# Tuning a minibinder against a peptidase C39-like protein

The starting design is a 75-residue minibinder that sits against a peptidase C39-like domain-containing protein from Betaproteobacteria.

Target sequence: MEATVASIILREPDFIRQTKMNSCWYACLKMLLKWHAGSSTINDDTVSGLASHWTPRSYDEIPQAFRSTNNLRFEDRNFASTDEIAAFLKQNGPFMGGGKVGKFFIGKRRFGHAILIYGVMPDGHILHHDPTLGAHCTIKGDNYLRLQDGERMYYTSNPRVEIEAMGS

Starting binder: SKKIKDMEIYFDAEGVPEELLFEVMQAAFETVLEHVDFDNPDNEGVEEFEFKGFFIEIRYNGEEVISDIKKIENQ

Predicted complex (target, then binder):
Amino acid sequence: MEATVASIILREPDFIRQTKMNSCWYACLKMLLKWHAGSSTINDDTVSGLASHWTPRSYDEIPQAFRSTNNLRFEDRNFASTDEIAAFLKQNGPFMGGGKVGKFFIGKRRFGHAILIYGVMPDGHILHHDPTLGAHCTIKGDNYLRLQDGERMYYTSNPRVEIEAMGS
Amino acid sequence: SKKIKDMEIYFDAEGVPEELLFEVMQAAFETVLEHVDFDNPDNEGVEEFEFKGFFIEIRYNGEEVISDIKKIENQ
Repeated sequence: MEATVASIILREPDFIRQTKMNSCWYACLKMLLKWHAGSSTINDDTVSGLASHWTPRSYDEIPQAFRSTNNLRFEDRNFASTDEIAAFLKQNGPFMGGGKVGKFFIGKRRFGHAILIYGVMPDGHILHHDPTLGAHCTIKGDNYLRLQDGERMYYTSNPRVEIEAMGS
Repeated sequence: SKKIKDMEIYFDAEGVPEELLFEVMQAAFETVLEHVDFDNPDNEGVEEFEFKGFFIEIRYNGEEVISDIKKIENQ
């Protein structure tokens, strides 16, 4: 089969850098919610306090009212191909992906990291914002697929999402 | 050509007690964010400071950031 590799580039999220070593997931969450709402609406001291720990908090530890208000969804999912990632982006908008997807080391141990994924480029690279390294990062699709850990995949089901990339 | 942001960020914190590890590494991380320009591959340098009995050296260039944390030994 010689079908074209699926690609999509969504409207670029506004970049928000993490301020604490352990808060990559929180920065990604802020970028995700701002993408849907047009501004960051995270103003919950409880959630920001959860970001002070070494380990990212589980979905169940995020207050239910906050999750409902923001239409926050969690999916325990590892993608099998970049085509699946492209289809997911087209249906749902950007998502927070995670795993050993960054080159962050403490001693000899590679550290887990969260990134905000918003595109699959024609060559298969995954277009994302890295809350540490900055905006407009890319990672080879095969590398992302190998390094991903779906335990912390977050997205929103905001019914007012407009997938801008199809009009660009 | 566009530079792909594919930097290694390394913390050598061997010898830092577990109860101080986060606090010391956070100080190093804040210094990284203050001085490293991740959008400029020619941004390079060395930053050095002391924090809670540790000497912290951060070396950086367009490919890597290396934080080396050593206990300050008093005679």

The binder's first strand pairs with the target, with I9 and F11 making backbone hydrogen bonds to target K103, F105 and G107. Its first helix lays F22, M25, Q26 and F29 along the target loop from Q18 to N22. Every structure and effect described here is computed, not measured. Each trial modifies the parent, the best design so far.

## Trial 1: F29T

Is F29T likely to gain or lose affinity? It is predicted to lose a great deal. In the parent, this helix residue rests its ring against target Q18, K20, M21 and T132. Threonine is probably too short to span that patch, and the variant has no reliable bound arrangement.

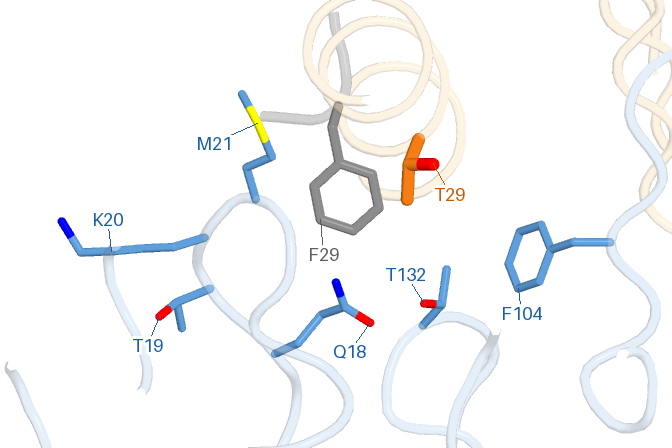
F29T near target Q18, K20, M21 and T132, with the old side chain gray, the new one orange and target residues blue. Here and below, any dashes link polar atoms that lie close in one sampled model; only those that persist from model to model count as bonds in the text.

## Trial 2: L33A and F38A

Is L33A with F38A a gain or a loss for binding? A large predicted loss. The parent's helix residue L33 grazes target R17, Q18 and T19, while its loop residue F38 leans on target L133. The variant cannot be placed with confidence. Losing hydrophobic bulk may explain this, though neither position is tested alone.

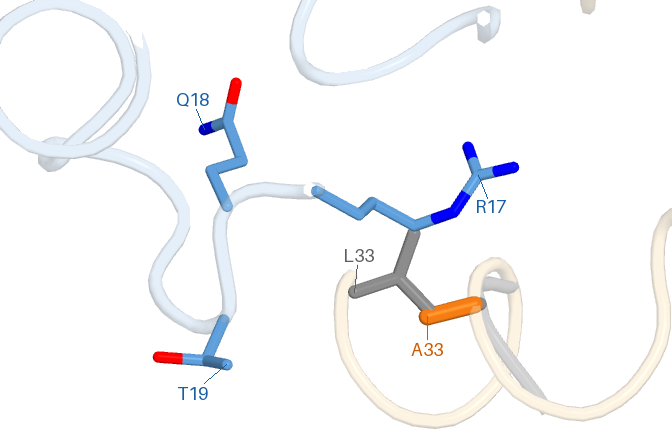
L33A near target R17, Q18 and T19, with the variant laid onto the parent's pose.

## Trial 3: E8Y and F29Y

Would E8Y with F29Y disrupt binding? Yes, predicted binding weakens. The parent's strand residue E8 lies against target K103, so tyrosine removes a negative charge beside a lysine. At binder position 29, it adds a hydroxyl that may be awkward to bury. With the pose uncertain, either could be responsible.

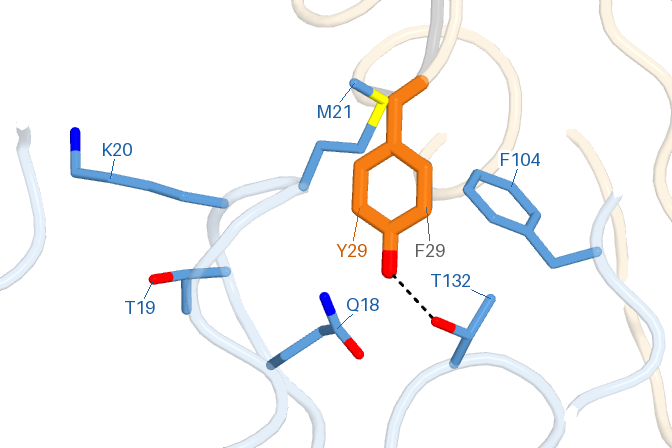
F29Y near target Q18, K20, M21 and T132.

## Trial 4: D6W and E8Q

True or false: D6W with E8Q strengthens binding? False, modelled binding gets weaker. The binder's loop residue D6 forms a salt bridge with target K103, whereas tryptophan merely rests against it. Binder residue 8 moves from target K103 to F105 and G107, and binder M7 takes over I9's backbone bond to target K103. The new contacts apparently fail to compensate.

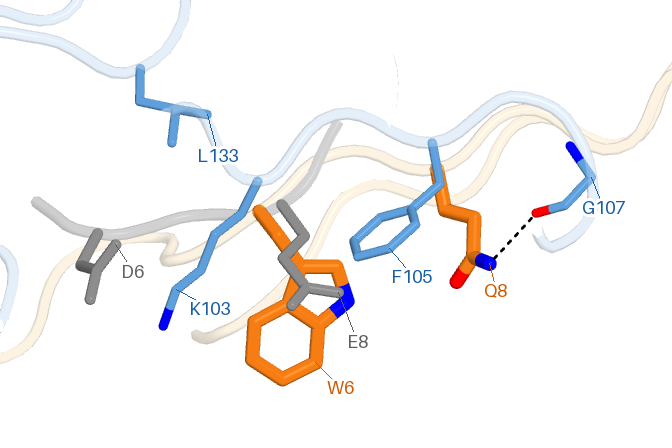
D6W and E8Q near target K103, F105 and G107, with the parent laid onto the new pose.

## Trial 5: M7K and N40D

Is binding diminished by M7K with N40D? Yes, according to the prediction. Both are binder loop positions: M7 brushes target K103 and L133, and N40 makes no lasting contact. A lysine near target K103 might be repelled, but no dependable pose emerges to support that idea.

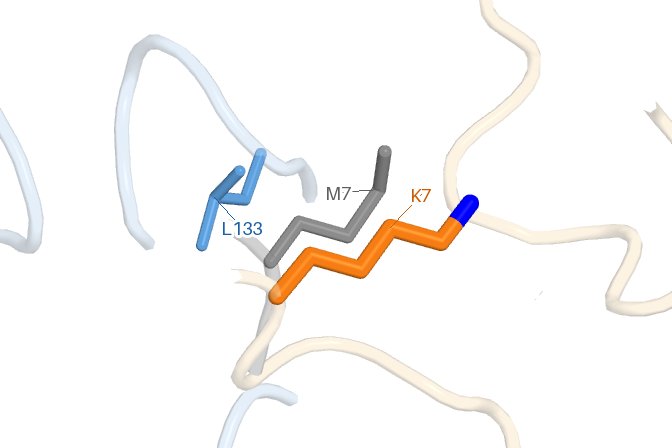
M7K beside target L133.

## Trial 6: K2P

Is K2P harmful or helpful to the complex? It is predicted to help, and the variant becomes the parent. Lysine in the binder's N-terminal loop has no stable partner, but proline settles against target M121, L127 and T138. Next door, binder K3 gains backbone hydrogen bonds to target H136 and T138. Proline's rigid, nonpolar ring plausibly suits this patch and steadies the tail.

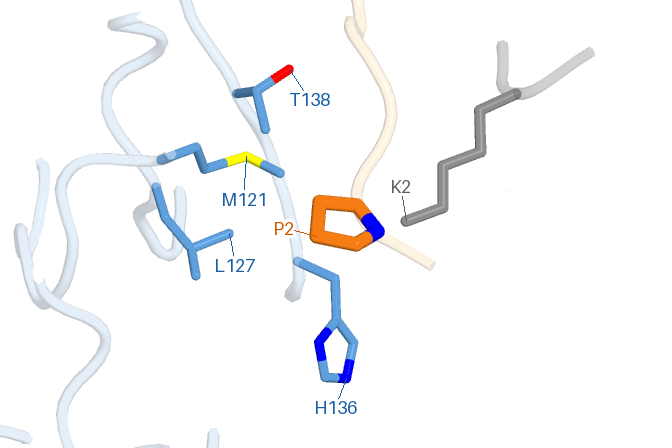
K2P near target M121, L127, H136 and T138, with the old binder laid onto the new pose.

## Trial 7: K5M and F29W

Is K5M with F29W likely to gain or lose affinity? A steep loss is expected. The parent's loop residue K5 hydrogen-bonds to the backbone of target L133 and A135, which a methionine side chain cannot do. Tryptophan may also crowd the site that binder F29 occupies. The variant's placement is too uncertain to tell.

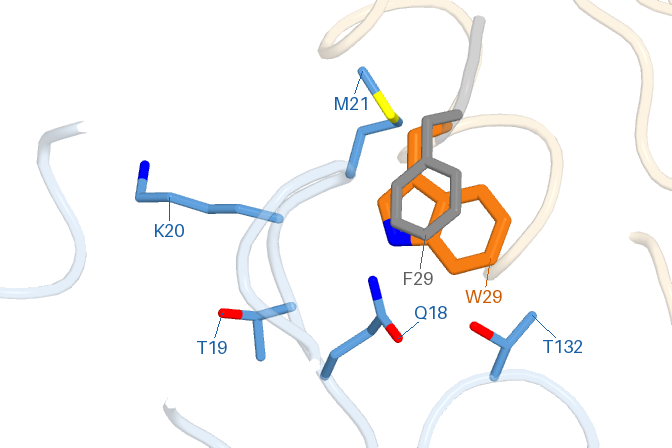
F29W near target Q18, K20, M21 and T132.

## Trial 8: I9M and F29W

Is I9M with F29W a gain or a loss? Seemingly a heavy loss in computed binding. Binder M9 keeps the strand's backbone bonds, but its side chain moves from target F104 to T132. Binder W29 keeps the old ring's partners and adds target F104, while binder F11 loses target M21. This suggests disturbed packing, although F29W is never tried alone.

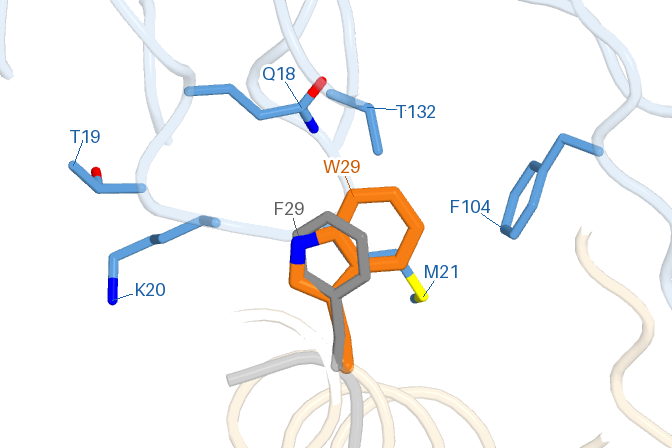
F29W near target Q18, M21, F104 and T132.

## Trial 9: F22L

Would F22L disrupt binding? No, predicted binding looks undisturbed, and the parent stays. The binder's helix residue F22 lies against target M21 and N22, whereas leucine only skims N22. The ring's extra contact appears to contribute little.

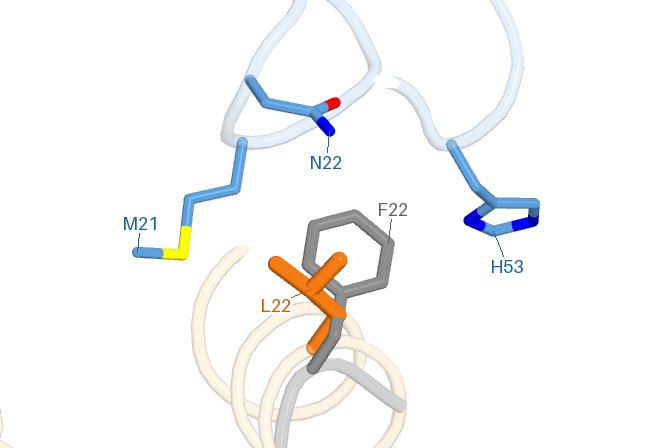
F22L near target M21, N22 and H53.

## Trial 10: M25L and V32I

True or false: M25L with V32I strengthens binding? True, predicted binding improves, and both helix substitutions carry forward. Binder L25 touches target M21 and I106, just as methionine does. Binder position 32 has no steady contact either way, and binder F22 loses target M21. Leucine may fit the hydrophobic patch with less flexibility, but the contacts don't explain the gain.

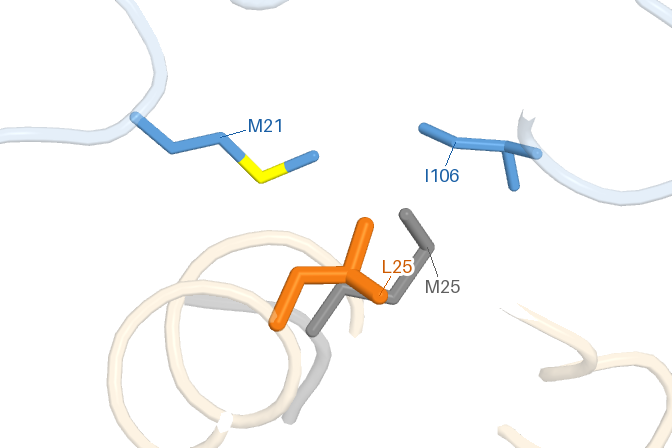
M25L beside target M21 and I106.

## Trial 11: F22N and F38L

Is binding diminished by F22N with F38L? Yes, computed binding drops. Binder residue 22 lets go of target N22, and binder residue 38 shifts from target L133 to T132. A salt bridge appears between binder D39 and target R17, but it seems not to repay the loss of aromatic surface.

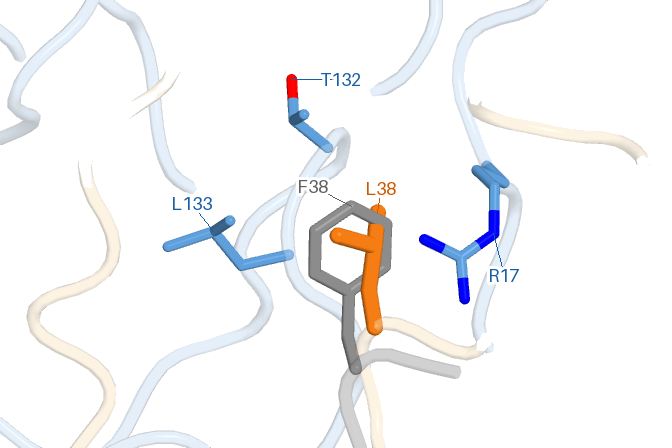
F38L near target R17, T132 and L133.

## Trial 12: F51Y

Is F51Y harmful or helpful? Neither: it is predicted to be roughly neutral, so the parent is unchanged. The position lies on the binder's second strand, where neither ring keeps contact with the target, so an added hydroxyl presumably matters little.

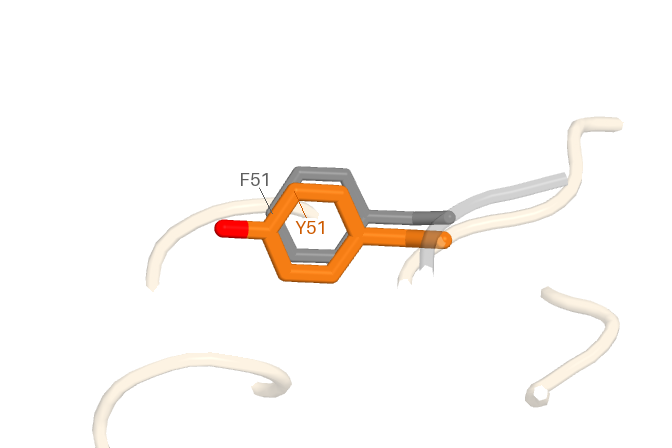
F51Y, with no target residue close enough to draw.

## Trial 13: K5V and F22Q

Is K5V with F22Q likely to gain or lose affinity? The prediction is a sharp loss. The parent's K5 bonds to the backbone of target L133 and lies along L133 and C137, while its F22 meets target N22. Valine lacks lysine's reach and amine, and glutamine makes position 22 polar. Either may matter, and no trustworthy pose results.

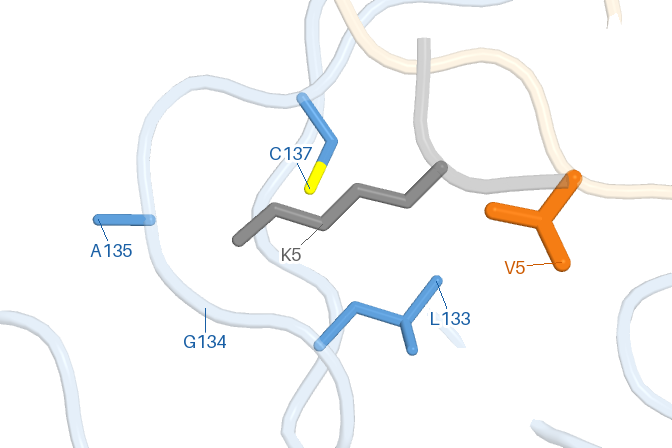
K5V near target L133, G134, A135 and C137.

## Trial 14: S1L and P2M

Is S1L with P2M a gain or a loss? A loss, as modelled. The parent's S1 grazes target H136, and its P2 nestles against target L127, H136 and T138. Neither replacement holds a contact, which suggests that hydrophobicity alone cannot anchor this tail.

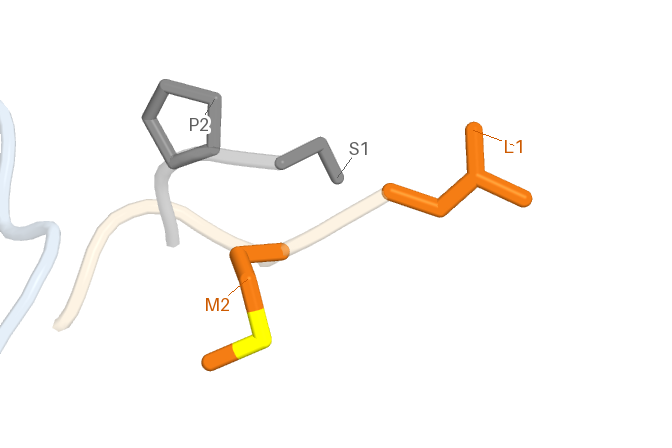
S1L and P2M, with the parent laid onto the new pose and no target residue close enough to draw.

## Trial 15: M7Y and F51Y

Would M7Y with F51Y disrupt binding? No, the pair enhances predicted binding, and both are kept. Where binder M7 only brushes target K103 and L133, tyrosine settles against L133, a good partner for a flat ring. Binder Y51 still has no steady contact. Since F51Y alone is neutral on this parent, M7Y probably drives the gain.

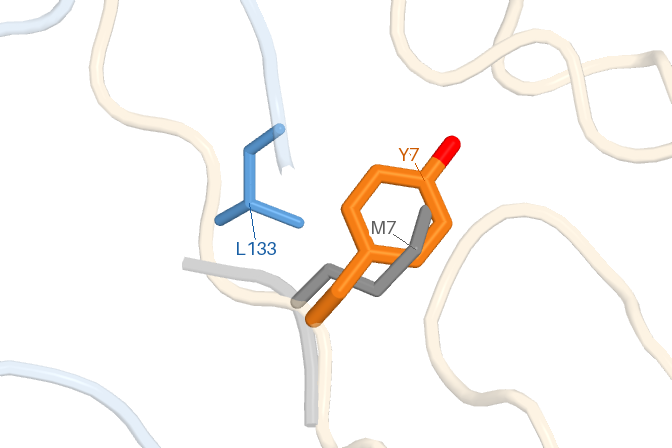
M7Y beside target L133.

## Trial 16: Y10D and L25A

True or false: Y10D with L25A strengthens binding? False, predicted binding gets much weaker. The binder's strand residue 10 keeps target F105 but loses G107, and its residue 25 keeps target M21 but loses I106. Binder Q26 also drops its bond to target T19. New contacts, including binder L21 on target I106 and a salt bridge from binder E30 to target K20, apparently cannot make up for the smaller side chains.

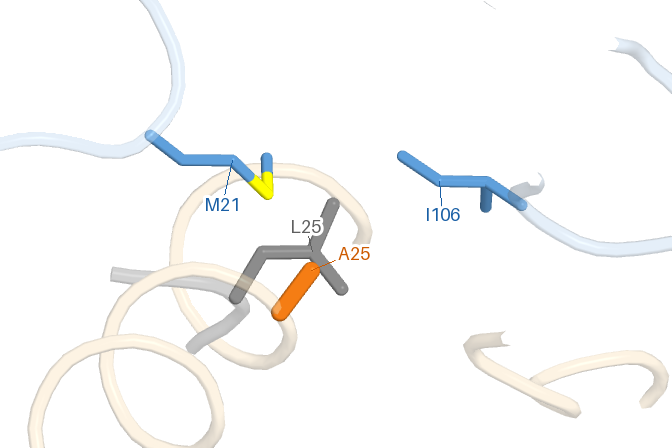
L25A beside target M21 and I106.

## The resulting design: K2P, M7Y, L25 from M25L, V32I and F51Y

The best design carries these five substitutions and is predicted to bind far better than the start, with a confidently modelled interface.

Final binder: SPKIKDYEIYFDAEGVPEELLFEVLQAAFETILEHVDFDNPDNEGVEEFEYKGFFIEIRYNGEEVISDIKKIENQ

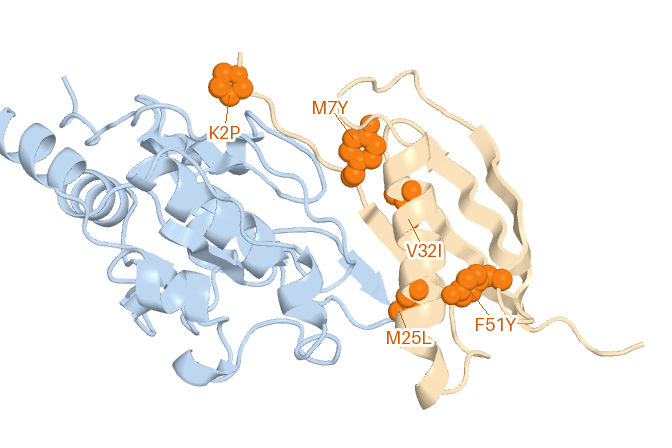
The final complex, with the target pale blue, the binder pale orange and side chains that differ from the start as orange spheres.

## What this target wants

The predictions favor a binder strand, I9 to F11, paired with the target backbone from K103 to G107 and carrying sizeable hydrophobic or aromatic side chains. On the binder's helix, they favor phenylalanine at 29, leucine at 25 against target M21 and I106, and Q26 hydrogen-bonding to the target loop. Binder position 22 accepts phenylalanine or leucine.

In the binder's loops, the preferred set is proline at 2 to seat the tail, lysine at 5 to reach the target backbone, aspartate at 6 opposite target K103, and aromatic rings at 7 and 38 against target L133.

The clearest thing to avoid in the binder is threonine at 29. Larger rings at 29, smaller residues at 25 or 38, polar residues at 22, and replacements for P2, K5 or D6 also fare poorly in the predictions, though only in paired substitutions where the blame cannot be divided.